# Nanobody design review: a Cryobacterium 2'-5' RNA ligase family protein

The target was a 2'-5' RNA ligase family protein from an unclassified Cryobacterium.

Target sequence: MGRFVIILPLESLNVGDGFVTADWPLHVTVVPPFRTRCTAEQLREAMTAVARAREPLRITVGPDDWFGHRKDVLVSLVTDDGRIQKLHDNLLVTLRRCLVDHETLSHVGRGYRPHITATRHGRVTDGERYTLPQLALVDMATPHGDPPRVTRATVDLGGR

Starting nanobody, numbered sequentially: QVQLVESGGGLVQAGGSLRLSCAASGSTFSISEMGWYRQAPGKQREVVATSTRGGRTYYADSVKGRFTISRDNDKNTVDLQMNNLKPEDTADYYCRALVFPGEKRAQFYWGQGTQVTVSS

The predicted pose of the binder on its target:
Amino acid sequence: MGRFVIILPLESLNVGDGFVTADWPLHVTVVPPFRTRCTAEQLREAMTAVARAREPLRITVGPDDWFGHRKDVLVSLVTDDGRIQKLHDNLLVTLRRCLVDHETLSHVGRGYRPHITATRHGRVTDGERYTLPQLALVDMATPHGDPPRVTRATVDLGGR
Amino acid sequence: QVQLVESGGGLVQAGGSLRLSCAASGSTFSISEMGWYRQAPGKQREVVATSTRGGRTYYADSVKGRFTISRDNDKNTVDLQMNNLKPEDTADYYCRALVFPGEKRAQFYWGQGTQVTVSS
């Protein structure tokens, strides 16, 4: 049973790139951490199928908000005419057979709120614009350990 | 845990320049971002410019090309050089620090503010 997350990083990642929890690159989470019996290759194939007919996503950074149980995780909301929401929805449909544990999926569907979490190394500010060209599959090897999280696959949006 | 002291505000004629400075003290190792915000009478507080520890900067559209933010991580200061000032730049200017005491949790600290008045 593997555990993964699918993200749109602000700067492209390479397969094998690793980072600890404190050093996540700036990104938009598209599919939150999920458990699966699917292999990373099967997940990459599903991601490729969704990404093929899409262009790199142009986003505008919106206002700040506070997430987390204690409302102490600073985020920047993201707007893009609904294209991230559509990508999120399409990935959930395409990954349906891989998502065997619904309890690992919170804040999906109508509750999905695309955002970029601030880090101690930096954040984005209201009004900034970015083009997000890549989906990345990140291995969440342990839910509570601090081994590096590892990029297992990347897929370019709009690649043929 | 972090204290911020602004200086450099005052009265200046349109077209003139001012340099604001903000000095941070206390637990400054956890400061990830410092920036300048402003609030004109009757308006909401708005971002002017920010600078991260790594040197990434942001400027509001209304000040691009006229204002320059600079940060000295060794002195824990952030300065705002304001050139070609206009009456619409008249506001109270506030320094803000974004602090991560741990990995995920964040907290803002604000200075008391310094007033900038630009006369026509």

All structures and binding outcomes here were predicted, and none was measured.

## Step 1: alanine 106 to glutamate

Mutating alanine 106 to glutamate weakened the modelled interaction. In CDR3, Ala106 had rested against target Trp66 and made a backbone hydrogen bond with target Asp72. The variant could not be placed reliably, perhaps because its carboxylate would approach that aspartate.

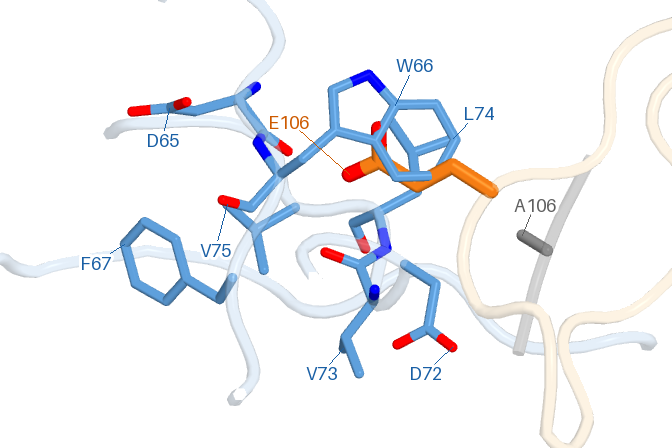
Alanine 106 (gray) to glutamate (orange), overlaid on the earlier pose, with target residues including Trp66 and Asp72 in blue. Each close-up shows one of several predicted models, with close polar atoms joined by dashes; some don't hold up in repeat predictions, and the text doesn't count them.

## Step 2: arginine 56 to glutamine, alanine 106 to proline

This pair underperformed the starting design in silico, leaving the binding mode uncertain. Glutamine could not preserve Arg56's salt bridge to target Glu128, and proline lacked an amide hydrogen for backbone pairing near target Asp72. Either could have been responsible.

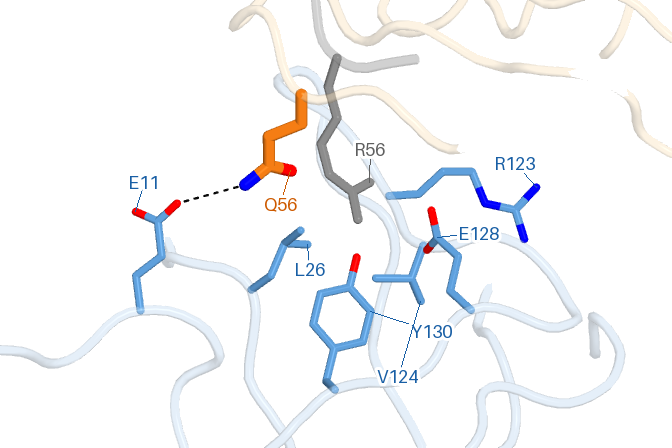
Arginine 56 to glutamine, near target Glu128 and Tyr130.

## Step 3: phenylalanine 108 to tryptophan

The modelled interface improved with tryptophan, making this the running best. The larger ring kept phenylalanine's contacts with target Trp66 and Leu74 and also reached Arg123, plausibly covering the patch more fully. Binder Ser32 and Gly54 gained hydrogen bonds to the target's 119–121 backbone, while binder Tyr58 lost its bond to target Asp126.

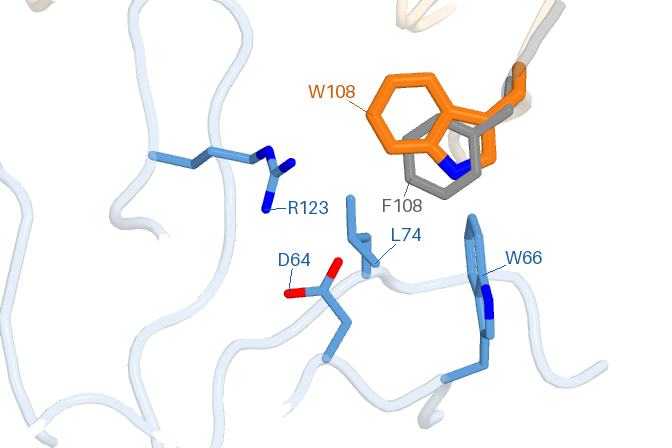
Phenylalanine 108 to tryptophan, beside target Trp66, Leu74 and Arg123.

## Step 4: glycine 54 to asparagine

Asparagine left the modelled interaction essentially unchanged and was not kept. Like glycine, it hydrogen-bonded to the backbone of target His121.

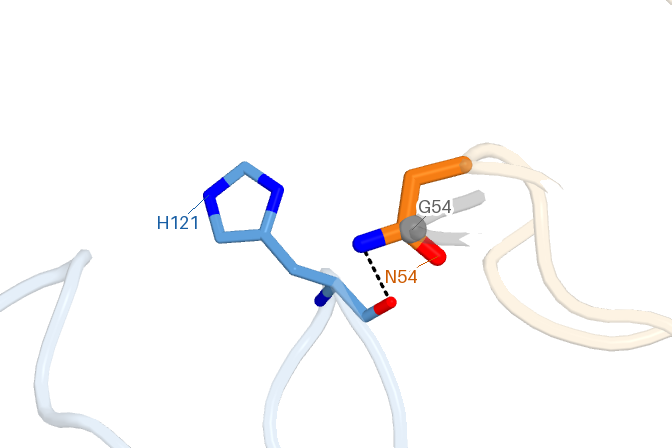
Glycine 54 to asparagine, beside target His121.

## Step 5: arginine 96 to tyrosine

With tyrosine here, the modelled interface deteriorated sharply. Binder Arg96 had sat near target Arg123, an apparent repulsion, yet removing the charge left no dependable pose. The contacts did not explain the loss.

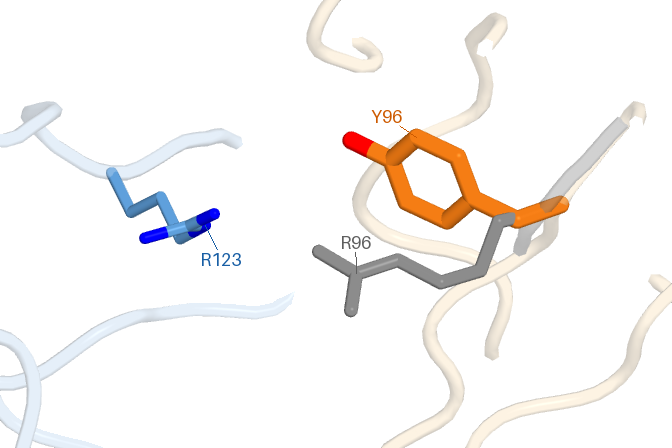
Arginine 96 to tyrosine, overlaid on the earlier pose near target Arg123.

## Step 6: phenylalanine 29 to threonine

The threonine variant roughly matched the running best in silico and was set aside. Neither side chain at this CDR1 position engaged the target consistently.

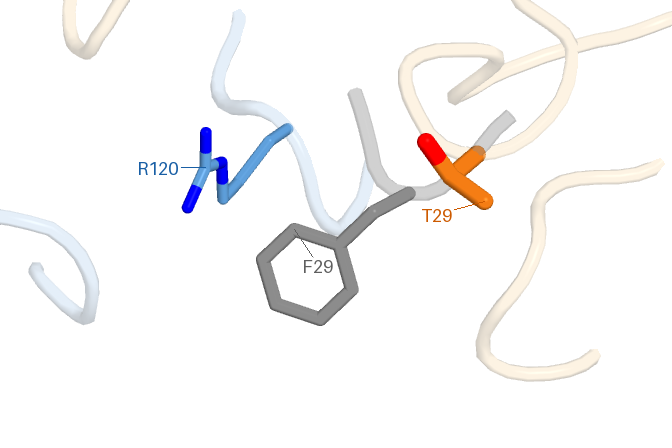
Phenylalanine 29 to threonine, with target Arg120.

## Step 7: phenylalanine 100 to arginine

Arginine made the modelled interaction much weaker. Binder Phe100 had lain against target Ala118, Thr119 and Arg120, whereas the variant had no convincing placement. Trading that ring for a positive charge beside Arg120 probably cost packing and added repulsion.

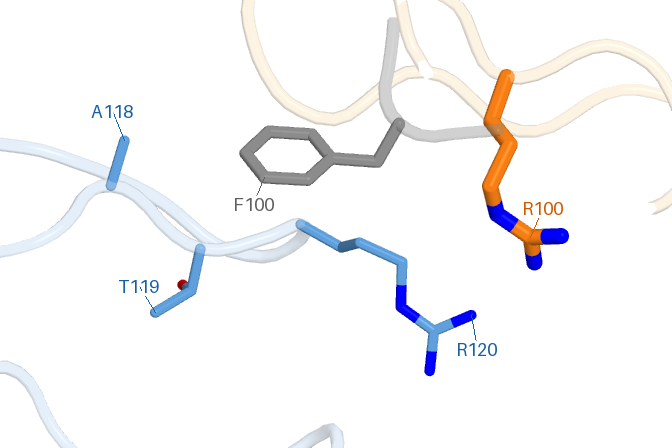
Phenylalanine 100 to arginine, overlaid on the earlier pose by target Ala118, Thr119 and Arg120.

## Step 8: arginine 96 to lysine

Lysine underperformed the running best in silico. It did not stay near target Arg123, and binder Ser32 lost its hydrogen bonds to the backbone of target Thr119 and Arg120. Positive charge alone seemed insufficient, so arginine's shape may have mattered.

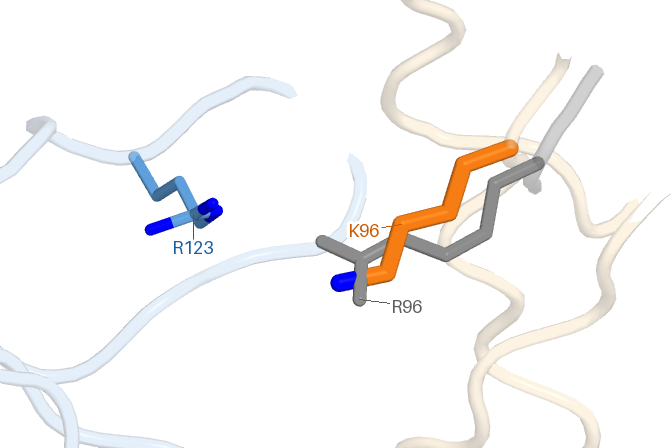
Arginine 96 to lysine, with target Arg123.

## Step 9: arginine 96 to glutamine, phenylalanine 100 to tyrosine

Together these mutations greatly weakened the modelled interaction, and no reliable pose emerged. One removed the arginine near target Arg123, and the other added a hydroxyl to the ring that had faced target residues 118–120. Their effects could not be separated.

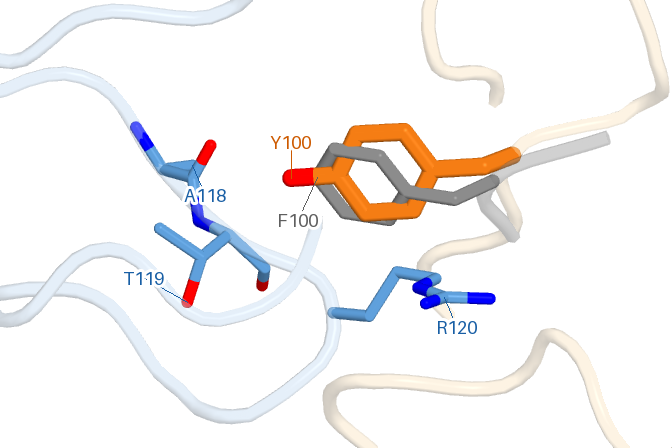
Phenylalanine 100 to tyrosine, overlaid on the earlier pose by target Ala118, Thr119 and Arg120.

## Step 10: proline 101 to tyrosine

The tyrosine variant outperformed the running best in silico and replaced it. Neither residue held a consistent target contact, so the benefit may have come from freeing the CDR3 backbone. Elsewhere, binder Ser32 gained a hydrogen bond to the backbone of target Gly122 and binder Arg53 met target His121, while binder Ala106 left target Trp66.

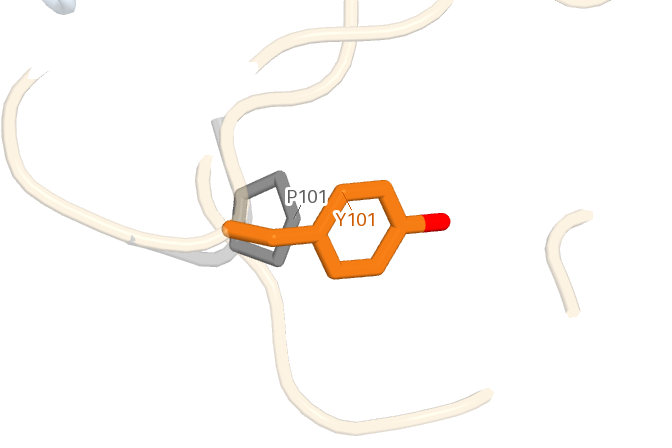
Proline 101 to tyrosine, with no target residue close enough to draw.

## Step 11: glycine 54 to alanine

The modelled interface held about level with alanine, so glycine stayed. Alanine preserved the backbone bond to target His121 and added packing there, while binder Lys104 lost contact with target Val73.

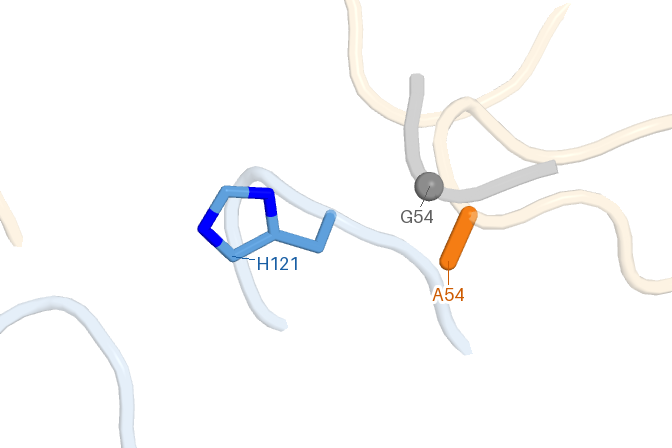
Glycine 54 to alanine, beside target His121.

## Step 12: threonine 52 to leucine, phenylalanine 100 to asparagine

The modelled interface deteriorated severely with this pair, and the nanobody adopted a different pose. Binder Thr52 had engaged target His121 and Gly122, but leucine lay against target Glu11 and Tyr130. Binder position 100 left the target's 118–120 stretch to hydrogen-bond with target Arg58 and Thr131. Either mutation could have dislodged the original grip.

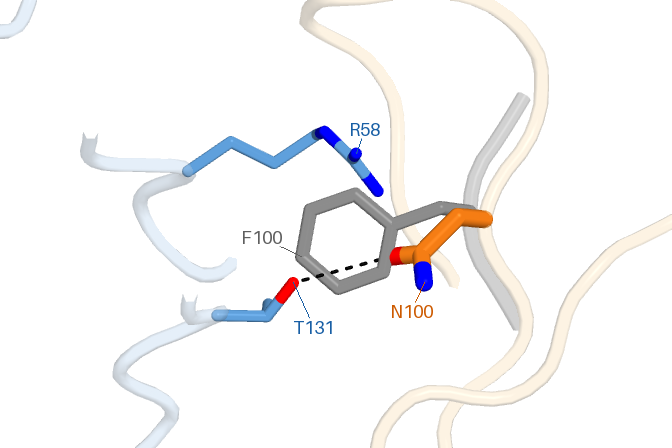
Phenylalanine 100 to asparagine near target Arg58 and Thr131, with the old binder overlaid on the new pose.

## Step 13: phenylalanine 29 to tyrosine, serine 32 to glycine

The modelled interaction grew stronger, and both mutations were carried forward. Position 29 still had no lasting target contact. Glycine gave up serine's hydrogen bonds to the backbone of target Thr119 and Gly122 and only grazed Arg120, while binder Arg56 lost contact with target Leu26. These losses left the gain unexplained.

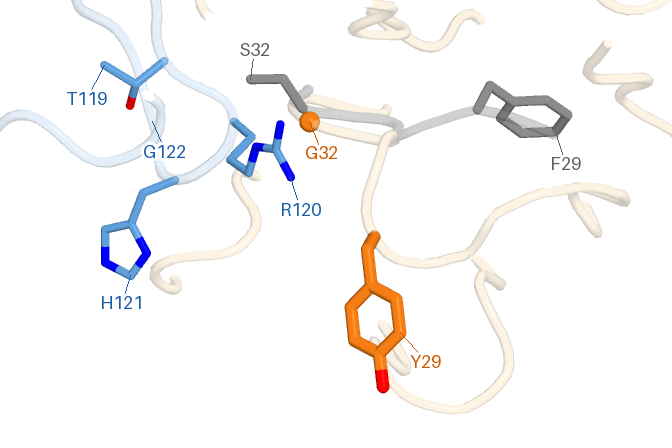
Serine 32 to glycine and phenylalanine 29 to tyrosine, with target Thr119 through Gly122.

## Step 14: serine 30 to alanine, tyrosine 58 to histidine

This pair outperformed its parent in silico and became the running best. Neither original residue had been in regular contact with the target at this stage. Binder Ala30 now settled against target Arg120, and binder His58 brushed target Thr125. The added packing may have helped, but neither mutation was tested alone.

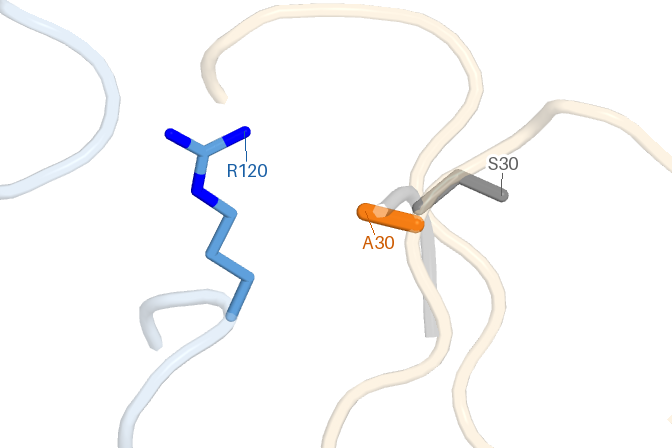
Serine 30 to alanine, beside target Arg120.

## Step 15: tryptophan 108 to tyrosine

Tyrosine made little difference to the modelled interaction, and tryptophan was retained. The ring still met target Trp66 and Leu74, with a hydrogen bond replacing the packing against target Arg123, apparently an even exchange. Binder Arg56 also regained target Leu26.

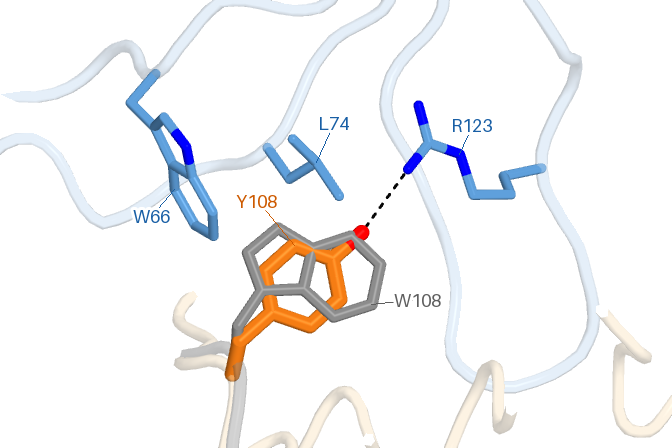
Tryptophan 108 to tyrosine, beside target Trp66, Leu74 and Arg123.

## Step 16: lysine 104 to arginine, tryptophan 108 to tyrosine

In silico, this combination performed about as well as the running best and was not adopted. Binder Tyr108 behaved as before, while Arg104 exchanged lysine's packing against target Val73 for glancing contacts with target Asp72, Val73 and Thr117.

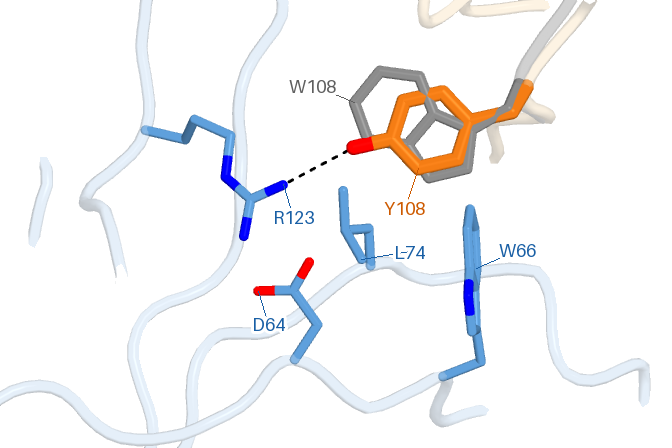
Tryptophan 108 to tyrosine, with target Asp64, Trp66, Leu74 and Arg123.

## Step 17: arginine 56 to lysine

The modelled interaction was about as strong with lysine, so arginine remained. Lysine kept the salt bridge to target Glu128 and the hydrogen bond to Tyr130, adding one to the backbone of target Arg123. Either cation appeared to suit this site.

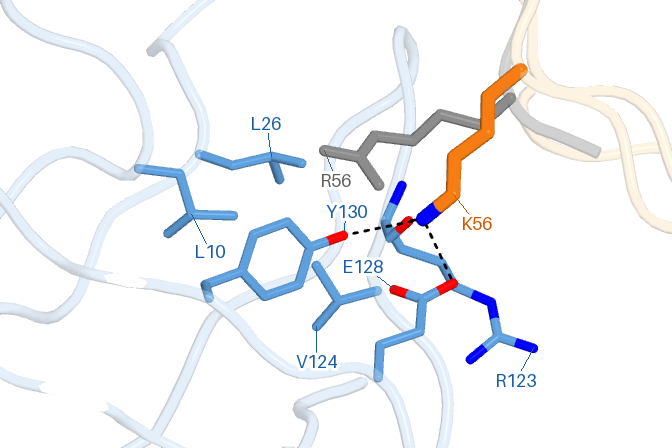
Arginine 56 to lysine, near target Arg123, Glu128 and Tyr130.

## The resulting design

The best design came from step 14 and far outperformed the start in silico, with a confidently predicted interface. It carried Tyr29, Ala30, Gly32, His58, Tyr101 and Trp108, and in this model Tyr101 hydrogen-bonded to target Asp72.

Final sequence: QVQLVESGGGLVQAGGSLRLSCAASGSTYAIGEMGWYRQAPGKQREVVATSTRGGRTHYADSVKGRFTISRDNDKNTVDLQMNNLKPEDTADYYCRALVFYGEKRAQWYWGQGTQVTVSS

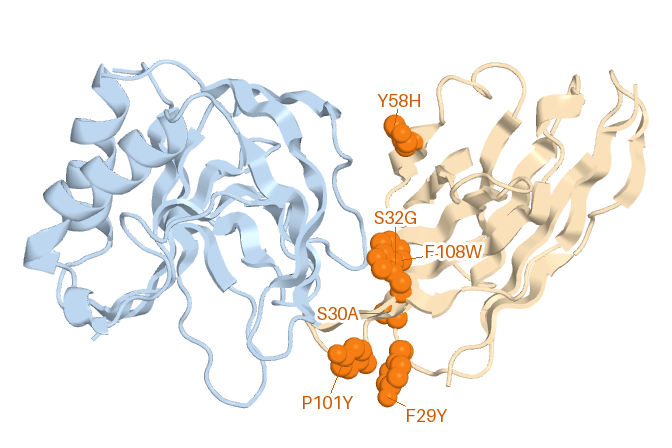
The final complex, with the target pale blue, the binder pale orange and side chains that differ from the start as orange spheres.

## What the predictions favored

The predictions favored a CDR3 with two aromatic anchors: phenylalanine at 100 against target residues 118–120, and tryptophan or tyrosine at 108 across target Trp66, Leu74 and Arg123. Alanine suited position 106, where the backbone paired with target Asp72. Around these, the preferred models kept binder Glu33 paired with target Arg123, binder Thr52 against target Gly122, and arginine or lysine at 56 facing target Glu128.

Tyrosine was preferred to proline at 101, while the gains involving 29, 30, 32 and 58 were seen only in pairs. Binder positions 29 and 54 tolerated the substitutions tried.

The predictions argued against glutamate at 106 and arginine at 100 and, less directly, against proline at 106, glutamine at 56, leucine at 52, and tyrosine or asparagine at 100. They also favored leaving binder Arg96 alone: despite the like charge nearby, every variant that replaced it underperformed in silico.